# A minibinder against a Bifidobacterium histidine kinase protein

The starting design was a 64-residue minibinder that laid a β-strand and a helix against a largely hydrophobic helical surface. Its target was the signal transduction histidine kinase subgroup 3 dimerisation and phosphoacceptor domain-containing protein from Bifidobacterium aerophilum. All structures and binding outcomes described here were computed, not measured.

Target sequence: MPTTPVTLTAGVAAAMPSARELQIIRMLADGDPAGETAMLRDHFHGVAGRLEALGFATDVALSDSLPQRYDVEAVNVLRDLIDETGNNIAKHARPHADCAIRITLDDRQATLAALNRVRTGSGNFNGSLDFGTVLRTKAEHIRRIGGTLDHTVHGTTWTLSARLPLHS

Starting binder sequence: SLDRPPRPGEVIVRVRAREVDPGGVATDRDFLFIVPRSEADAFMAQSRRRLEYPKIQVIRIAVV

Predicted starting complex, target first:
Amino acid sequence: MPTTPVTLTAGVAAAMPSARELQIIRMLADGDPAGETAMLRDHFHGVAGRLEALGFATDVALSDSLPQRYDVEAVNVLRDLIDETGNNIAKHARPHADCAIRITLDDRQATLAALNRVRTGSGNFNGSLDFGTVLRTKAEHIRRIGGTLDHTVHGTTWTLSARLPLHS
Amino acid sequence: SLDRPPRPGEVIVRVRAREVDPGGVATDRDFLFIVPRSEADAFMAQSRRRLEYPKIQVIRIAVV
């Protein structure tokens, strides 16, 4: 297999690249699944922290890491889905309600499962109607990259389940 | 600096960006990449998308 050229960057100055610059170079040239996983985990925990600040009891976990080969579009979609999941929990649940978000990464796909309990008598919420355009747009984007997104309210429980391939 | 010049059929793509750390300090960064000419447009588009995740502001991405 022919060798891929190694690219080094020094910008317009002669200074040696910093550790951060080398990290960015690798991300732009080859991807950095460990670094990208760490940043995705930080983003996810930031969403969880905001829910906790609003008074929710959160049970969140992100398992494993991105594979060596992954599409940046898929990671961006997952990041957007994490944001939208947090927004939906904040809108559906009363403060202090329990909620859970589980994300799993493996060699082929990411899965996201979210659950929260809504109050009895939260009759004004209808996830399909309230977020029809936003959720439909997200679901359409996920389907275009080969994934699925489903959500439902049943009794006192709202659930969201998504699966998206990490590469094609 | 680059460790070699571009070969025939290769171009240099320059990526200029600004990163603001959590303390609010901005750092301007200036990267060079040797890529095949046929892949340069895709590389530039991919680089713009990859910088969106860490929220690095793109100043300019262009073939030099």
């Amino acid at each position: 297999m022919p060798t891929t050229p190694v690219t080094l960057t020094a910008g317009v100055a002669a200074a040696m690249p910093s550790a951060r610059e080398l990290q960015i170079i690798r991300m732009l040239a080859d991807g950095d699944p460990a670094g990208e996983t760490a940043m995705l985990r930080d983003h996810f925990h930031g969403v969880a922290g905001r829910l906790e600040a609003l008074g929710f009891a959160t049970d969140v976990a992100l398992s494993d890491s991105l594979p060596q080969r992954y599409d940046v579009e898929a990671v961006n979609v997952l990041r957007d889905l994490i944001d939208e999941t947090g927004n939906n929990i904040a809108k559906h649940a009363r403060p202090h309600a329990d909620c859970a978000i589980r994300i799993t990464l493996d060699d082929r796909q990411a899965t996201l499962a979210a659950l929260n309990r809504v109050r009895t008598g939260s009759g004004n919420f209808n996830g399909s109607l309230d977020f029809g355009t936003v959720l439909r747009t997200k679901a359409e984007h996920i389907r275009r990259i080969g994934g699925t997104l489903d959500h439902t309210v049943h009794g006192t429980t709202w659930t969201l389940s998504a699966r998206l391939p990490l590469h094609s | 600096s680059l460790d070699r010049p571009p070969r025939p059929g290769e171009v240099i793509v320059r990526v200029r960006a600004r990163e603001v750390d959590p303390g609010g300090v901005a750092t301007d960064r200036d990267f060079l990449f040797i890529v095949p000419r046929s892949e340069a447009d895709a590389f530039m588009a991919q680089s713009r998308r990859r910088l969106e995740y860490p929220k690095i502001q793109v100043i300019r991405i262009a073939v030099v």

On the binder's second strand, F31 rested against target E21, I24 and I25, F33 covered I25 and L28, and D30 shared a backbone hydrogen bond with target G11. From the binder's helix, R50 hydrogen-bonded to the backbone of target M27 and L28, while L51 met L28, Y53 met M39 and P54 met M27. Binder E19 formed a salt bridge with target R20.

Each candidate was made from the running best and compared with it. Replacements always refer to binder residues.

## The binder's second strand and helix

The first candidate, D3P+Q46R, was predicted to impair binding severely. Binder D3 had lain in a loop without a lasting target contact, and Q46 had only grazed target L28. Proline restricts a backbone and arginine adds length and charge, but the variant had no reliable docking position in which to examine either effect.

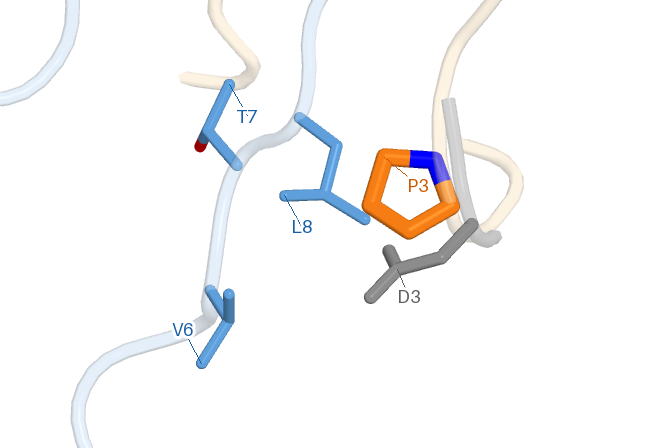
D3P is overlaid on the earlier pose near target V6, T7 and L8, with the old side chain gray, the new one orange and target residues blue. Here and below, any dashes link polar atoms that lie close in one sampled model; only those that persist from model to model count as bonds in the text.

With L32M+I34V+L51F+K55E, the modelled interaction became much weaker. Binder L32 and I34 had brushed the target around T7, L51 had rested on target L28, and K55 had made no steady contact. Phenylalanine may have crowded L28, but the placement was uncertain and none of the four replacements could be singled out.

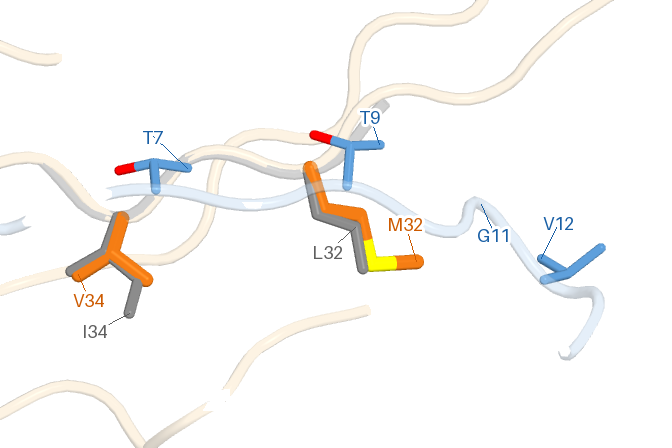
L32M and I34V are superimposed on the earlier pose beside target T7, T9, G11 and V12.

S1P+F31V was a far poorer predicted binder. Binder S1 had only skimmed target L8, T9 and A10, whereas F31 had spread its ring across E21, I24 and I25. No dependable pose emerged, and the loss of the ring was the likelier cause.

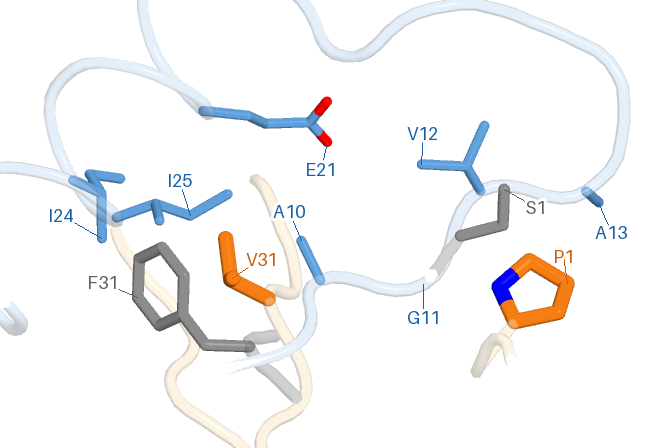
F31V and S1P are shown with target A10, G11, V12, A13, E21, I24 and I25.

F31V alone was also predicted to impair binding greatly. This replacement was therefore enough to unsettle the complex without S1P. Valine is hydrophobic and suits a strand, but it was probably too short to cover target I24 and I25 as phenylalanine had.

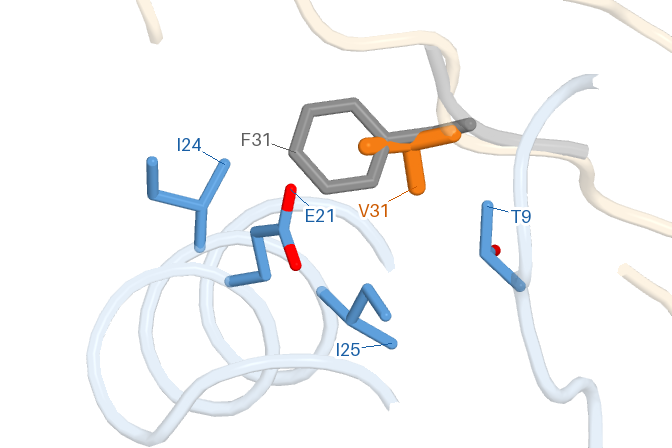
F31V is laid onto the earlier pose among target T9, E21, I24 and I25.

Q46R by itself made the modelled interaction far weaker. The glutamine's light touch on target L28 gave way to a complex that could not be placed with confidence. So slight an original contact did not explain the result, which showed only that arginine was poorly tolerated in the starting design.

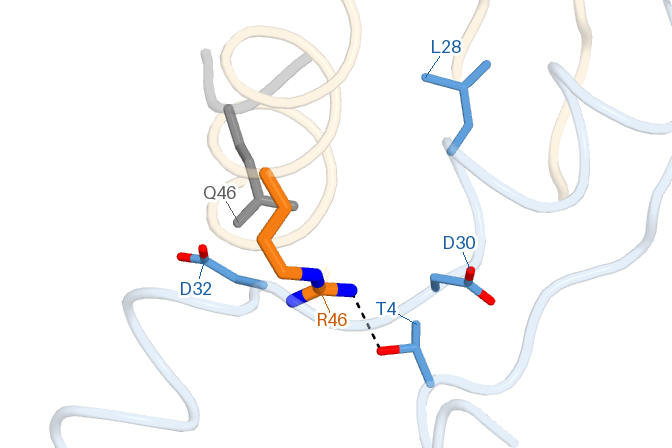
Q46R is shown with target T4, L28, D30 and D32.

The candidate D3T+F31H+F33W+R50Y was a much poorer predicted binder. It altered both phenylalanines over target I25 and removed the arginine that had bonded to the backbone of M27 and L28. Histidine is more polar than phenylalanine and tryptophan is bulkier, so either might have fitted badly, but no trustworthy pose was available to separate the causes. The starting design remained the running best.

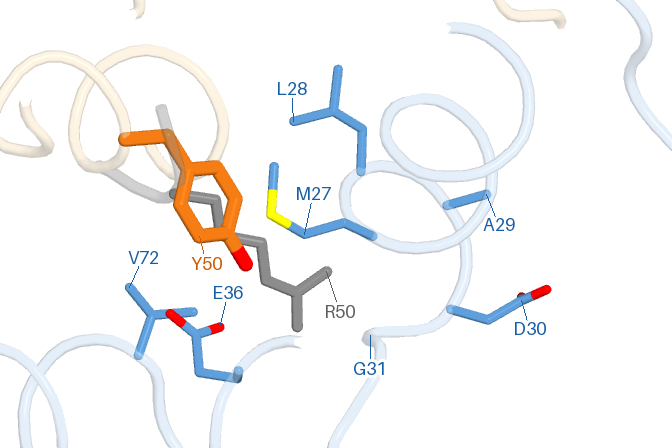
R50Y is overlaid on the earlier pose near target M27, L28, A29, D30, G31, E36 and V72.

## The rim of the interface

P36Q+P54Q was predicted to improve binding and became the running best. Binder Q36 reached target P5, where the proline had made no lasting contact, and Q54 kept the contact with M27. The binder shifted, bringing L2 against target T9, R29 against R20 and F43 against V6, while R50 left V72. Unlike proline, glutamine has a backbone NH and more conformational freedom, which may have let the strand and helix settle differently. Neither replacement was tested alone.

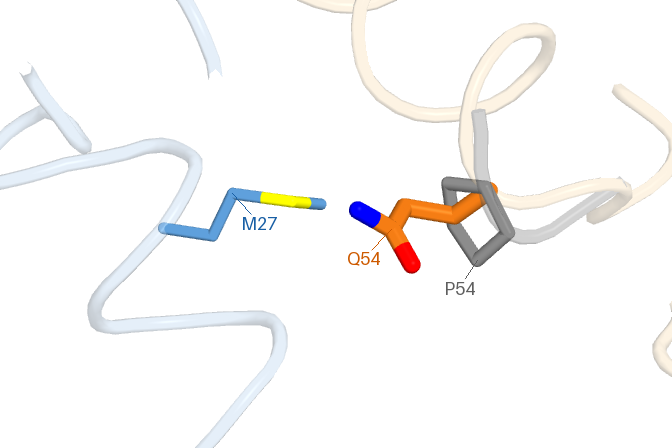
P54Q is shown beside target M27, with the old binder laid onto the new pose.

D3P+E39A left predicted binding essentially unchanged and was not kept. Position 3 grazed target T9 with either side chain. Alanine removed the proximity of binder E39 to the similarly charged target E73, but the contacts of L2 with T9 and F43 with V6 disappeared. Any electrostatic relief may have been offset by these losses.

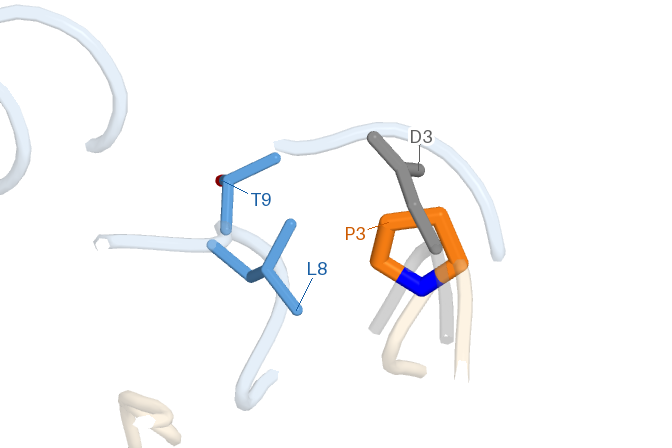
D3P is shown next to target L8 and T9.

## The surface around target I24, I25 and L28

With D30I+F31Y+Q46R+R50Q, the modelled interaction grew stronger, and all four replacements entered the running best. Binder Y31 preserved the ring's contacts with target E21, I24 and I25, while I30 lost the backbone hydrogen bond that D30 had by then formed with A13. Glutamine at 50 retained only M27, giving up the arginine's hydrogen bonds and its salt bridge with E36. Binder R46, however, now bonded to the backbone of target L28 and lay against Y70 and V72.

Q46R had been very unfavorable in the starting design. One possible reading was that R46 could take over the backbone bond once R50 was gone, without two arginines competing for it. The earlier shift in pose could also have mattered, and no single replacement could be credited.

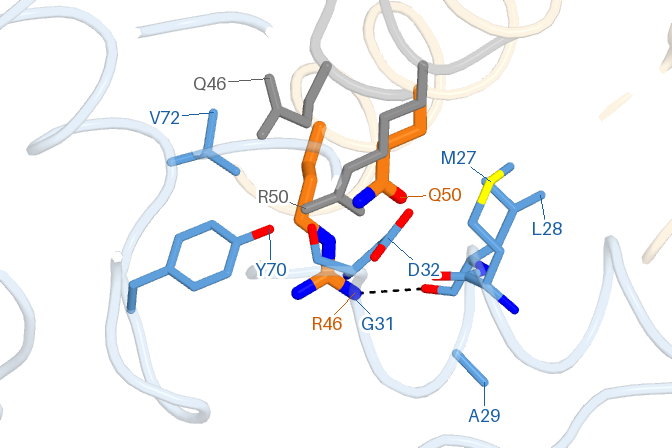
R50Q and Q46R are shown with target M27, L28, A29, G31, D32, Y70 and V72.

D3L+Y31F+Y53R+Q54R was a poorer predicted binder. Binder L3 gained target T9, and F31 touched the same residues as the tyrosine had. Both new arginines formed salt bridges with target D32 while keeping their positions' contacts with M39 and M27. These contacts did not account for the decline, although exposed salt bridges often contribute little because their charges already interact well with water.

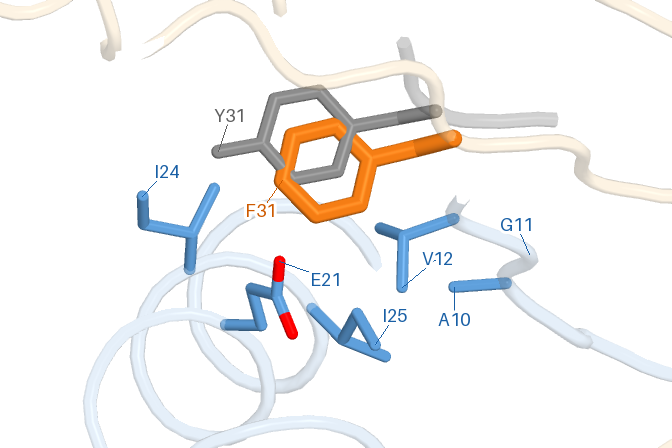
Y31F is shown among target A10, G11, V12, E21, I24 and I25.

Y31V was predicted to impair binding and was set aside. Valine still touched target I25 but no longer reached E21 or I24. New contacts of binder R49 with target R79 and Q50 with L28 did not compensate. Valine had now fallen short in two backgrounds, suggesting that this surface needed the breadth of a ring.

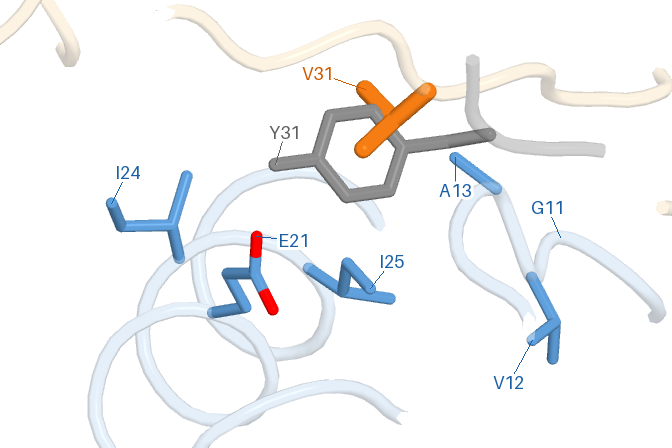
Y31V is shown with target G11, V12, A13, E21, I24 and I25.

## The helix face over target M27

Q54D weakened the modelled interaction sharply. Glutamine had rested on target M27, whereas the aspartate variant had no well-defined pose. Aspartate is shorter and charged, making it a poor neighbor for methionine, and it may also have been repelled by target D32.

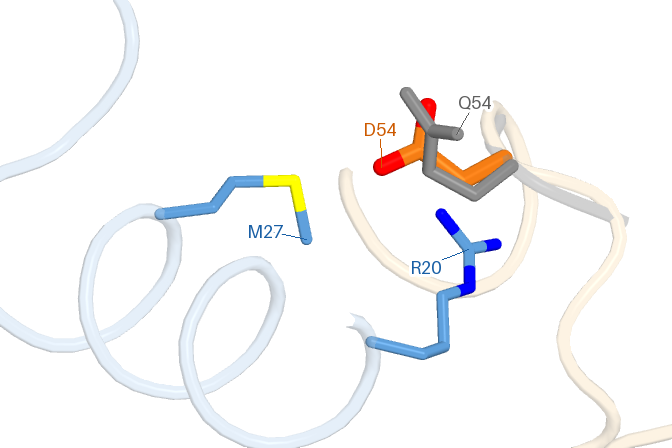
Q54D is superimposed on the earlier pose near target R20 and M27.

Q50I gave a far better predicted binder and became the running best. Where glutamine had touched only target M27, isoleucine nestled against M27, L28, G31, D32 and E36. The pose shifted again, bringing binder E39 and F43 onto target V72 and A42 onto E73. This gain belonged to a single replacement. A compact, branched hydrocarbon probably filled the space beside M27 and L28 without the cost of burying a polar amide.

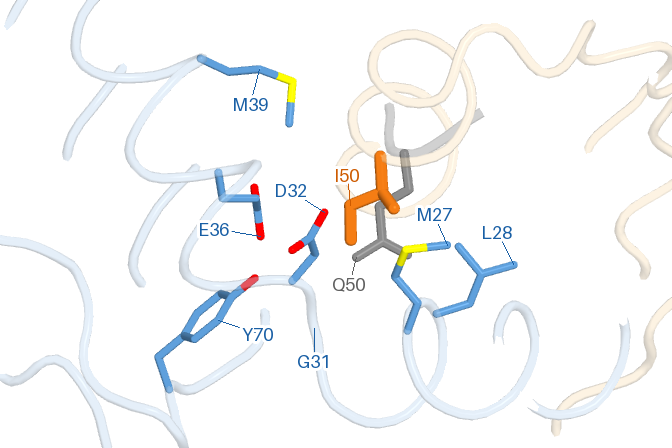
Q50I is shown among target M27, L28, G31, D32, E36, M39 and Y70.

F43Y+Q54W was predicted to impair binding substantially. Binder Y43 kept target V72 but lost L28. Tryptophan spread across target R20, Q23, I24 and M27 and made a hydrogen bond through its backbone to R20, but the glutamine's bond to D32 was gone. Despite some gains elsewhere, binder Y31 lost E21 and I24, and F33 lost I25. The larger side chains seemed to have disturbed the strand's aromatic contacts, though their separate effects were unknown.

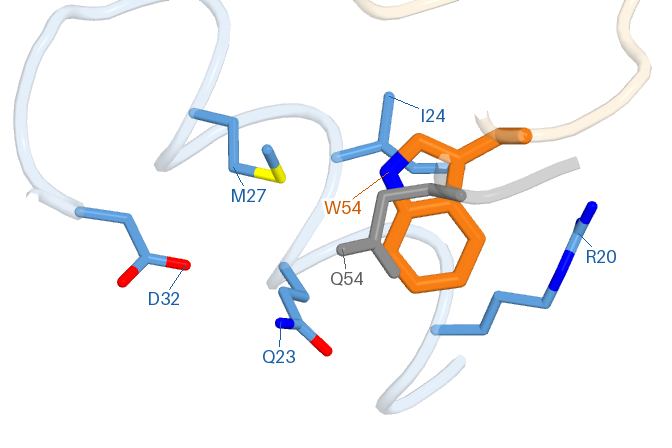
Q54W is shown with target R20, Q23, I24, M27 and D32.

## The flanks of the hydrophobic patch

With R29L+R46Q+S47A+R49E, the modelled interaction became far weaker. Binder R29 had formed a salt bridge with target E21, R46 had bonded to the backbone of L28 and A29, and R49 had paired with E36 and hydrogen-bonded to N76. S47 had merely brushed L28. Removing these arginines together, with a charge reversal near E36, plausibly stripped away the polar support, but no credible pose remained to confirm this.

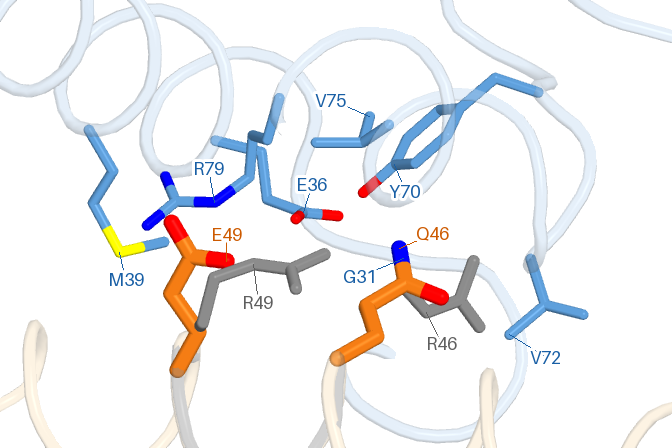
R46Q and R49E are overlaid on the earlier pose with target G31, E36, M39, Y70, V72, V75 and R79.

L2Y+F33I was a much poorer predicted binder. Binder L2 had rested on target L8, while tyrosine only grazed V6. F33 had spanned target P5, T7, I25, L28 and A29, of which isoleucine retained just P5. Binder Y31 gained L28 but lost E21, and E39 and A42 parted from V72 and E73. The missing ring was the more likely cause, although F33I was not tested alone.

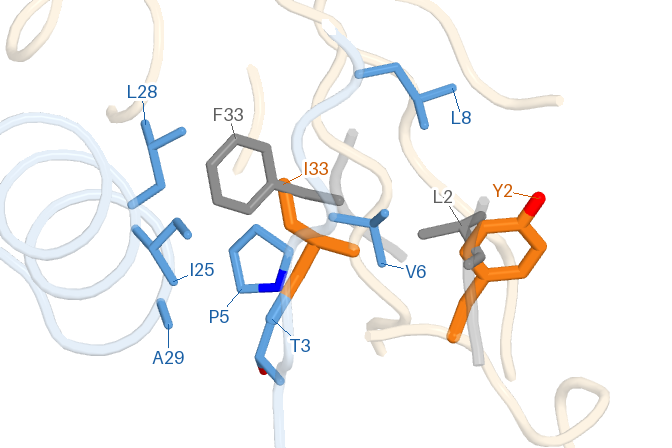
F33I and L2Y are shown with target T3, P5, V6, L8, I25, L28 and A29.

## The whole interface

The best design overall was the Q50I candidate, which differed from the start by D30I+F31Y+P36Q+Q46R+R50I+P54Q. It was a far better predicted binder than the starting design, with a confidently modelled interface.

Final binder sequence: SLDRPPRPGEVIVRVRAREVDPGGVATDRIYLFIVQRSEADAFMARSRRILEYQKIQVIRIAVV

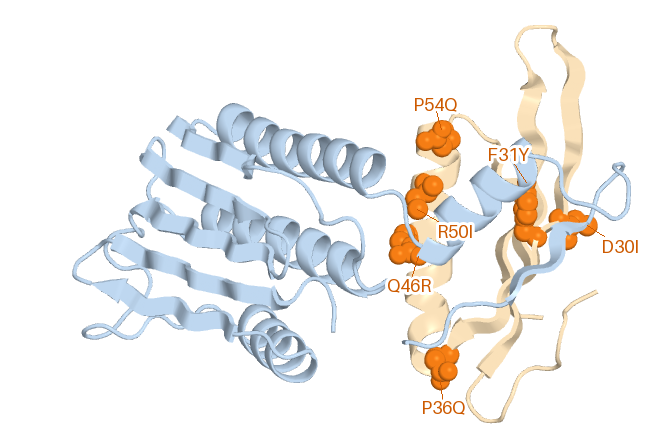
The final complex is shown with the target pale blue, the binder pale orange and the side chains that differ from the start as orange spheres.

The predictions favored a binder that covered the target's hydrophobic I24, I25, M27 and L28 with both a strand and a helix. In the final model, the backbones of binder I30, L32 and I34 paired with target A10, L8 and V6. The clearest side-chain preferences were for tyrosine or phenylalanine at binder position 31 and isoleucine at 50. Phenylalanine at 33 and 43 and leucine at 51 completed the cover of L28, though these were only varied in combinations.

Around that core, the favored design had glutamine at 54 beside target M27 and D32, and arginines at 29, 46 and 49 facing E21, the L28 and A29 backbone, and E36, respectively. Arginine at 46 appeared in favorable designs only after other replacements, including the removal of R50. The predictions argued against valine at 31 and aspartate at 54 and, less directly, against shrinking F33, enlarging 43 and 54 together, or removing the flanking arginines as a group.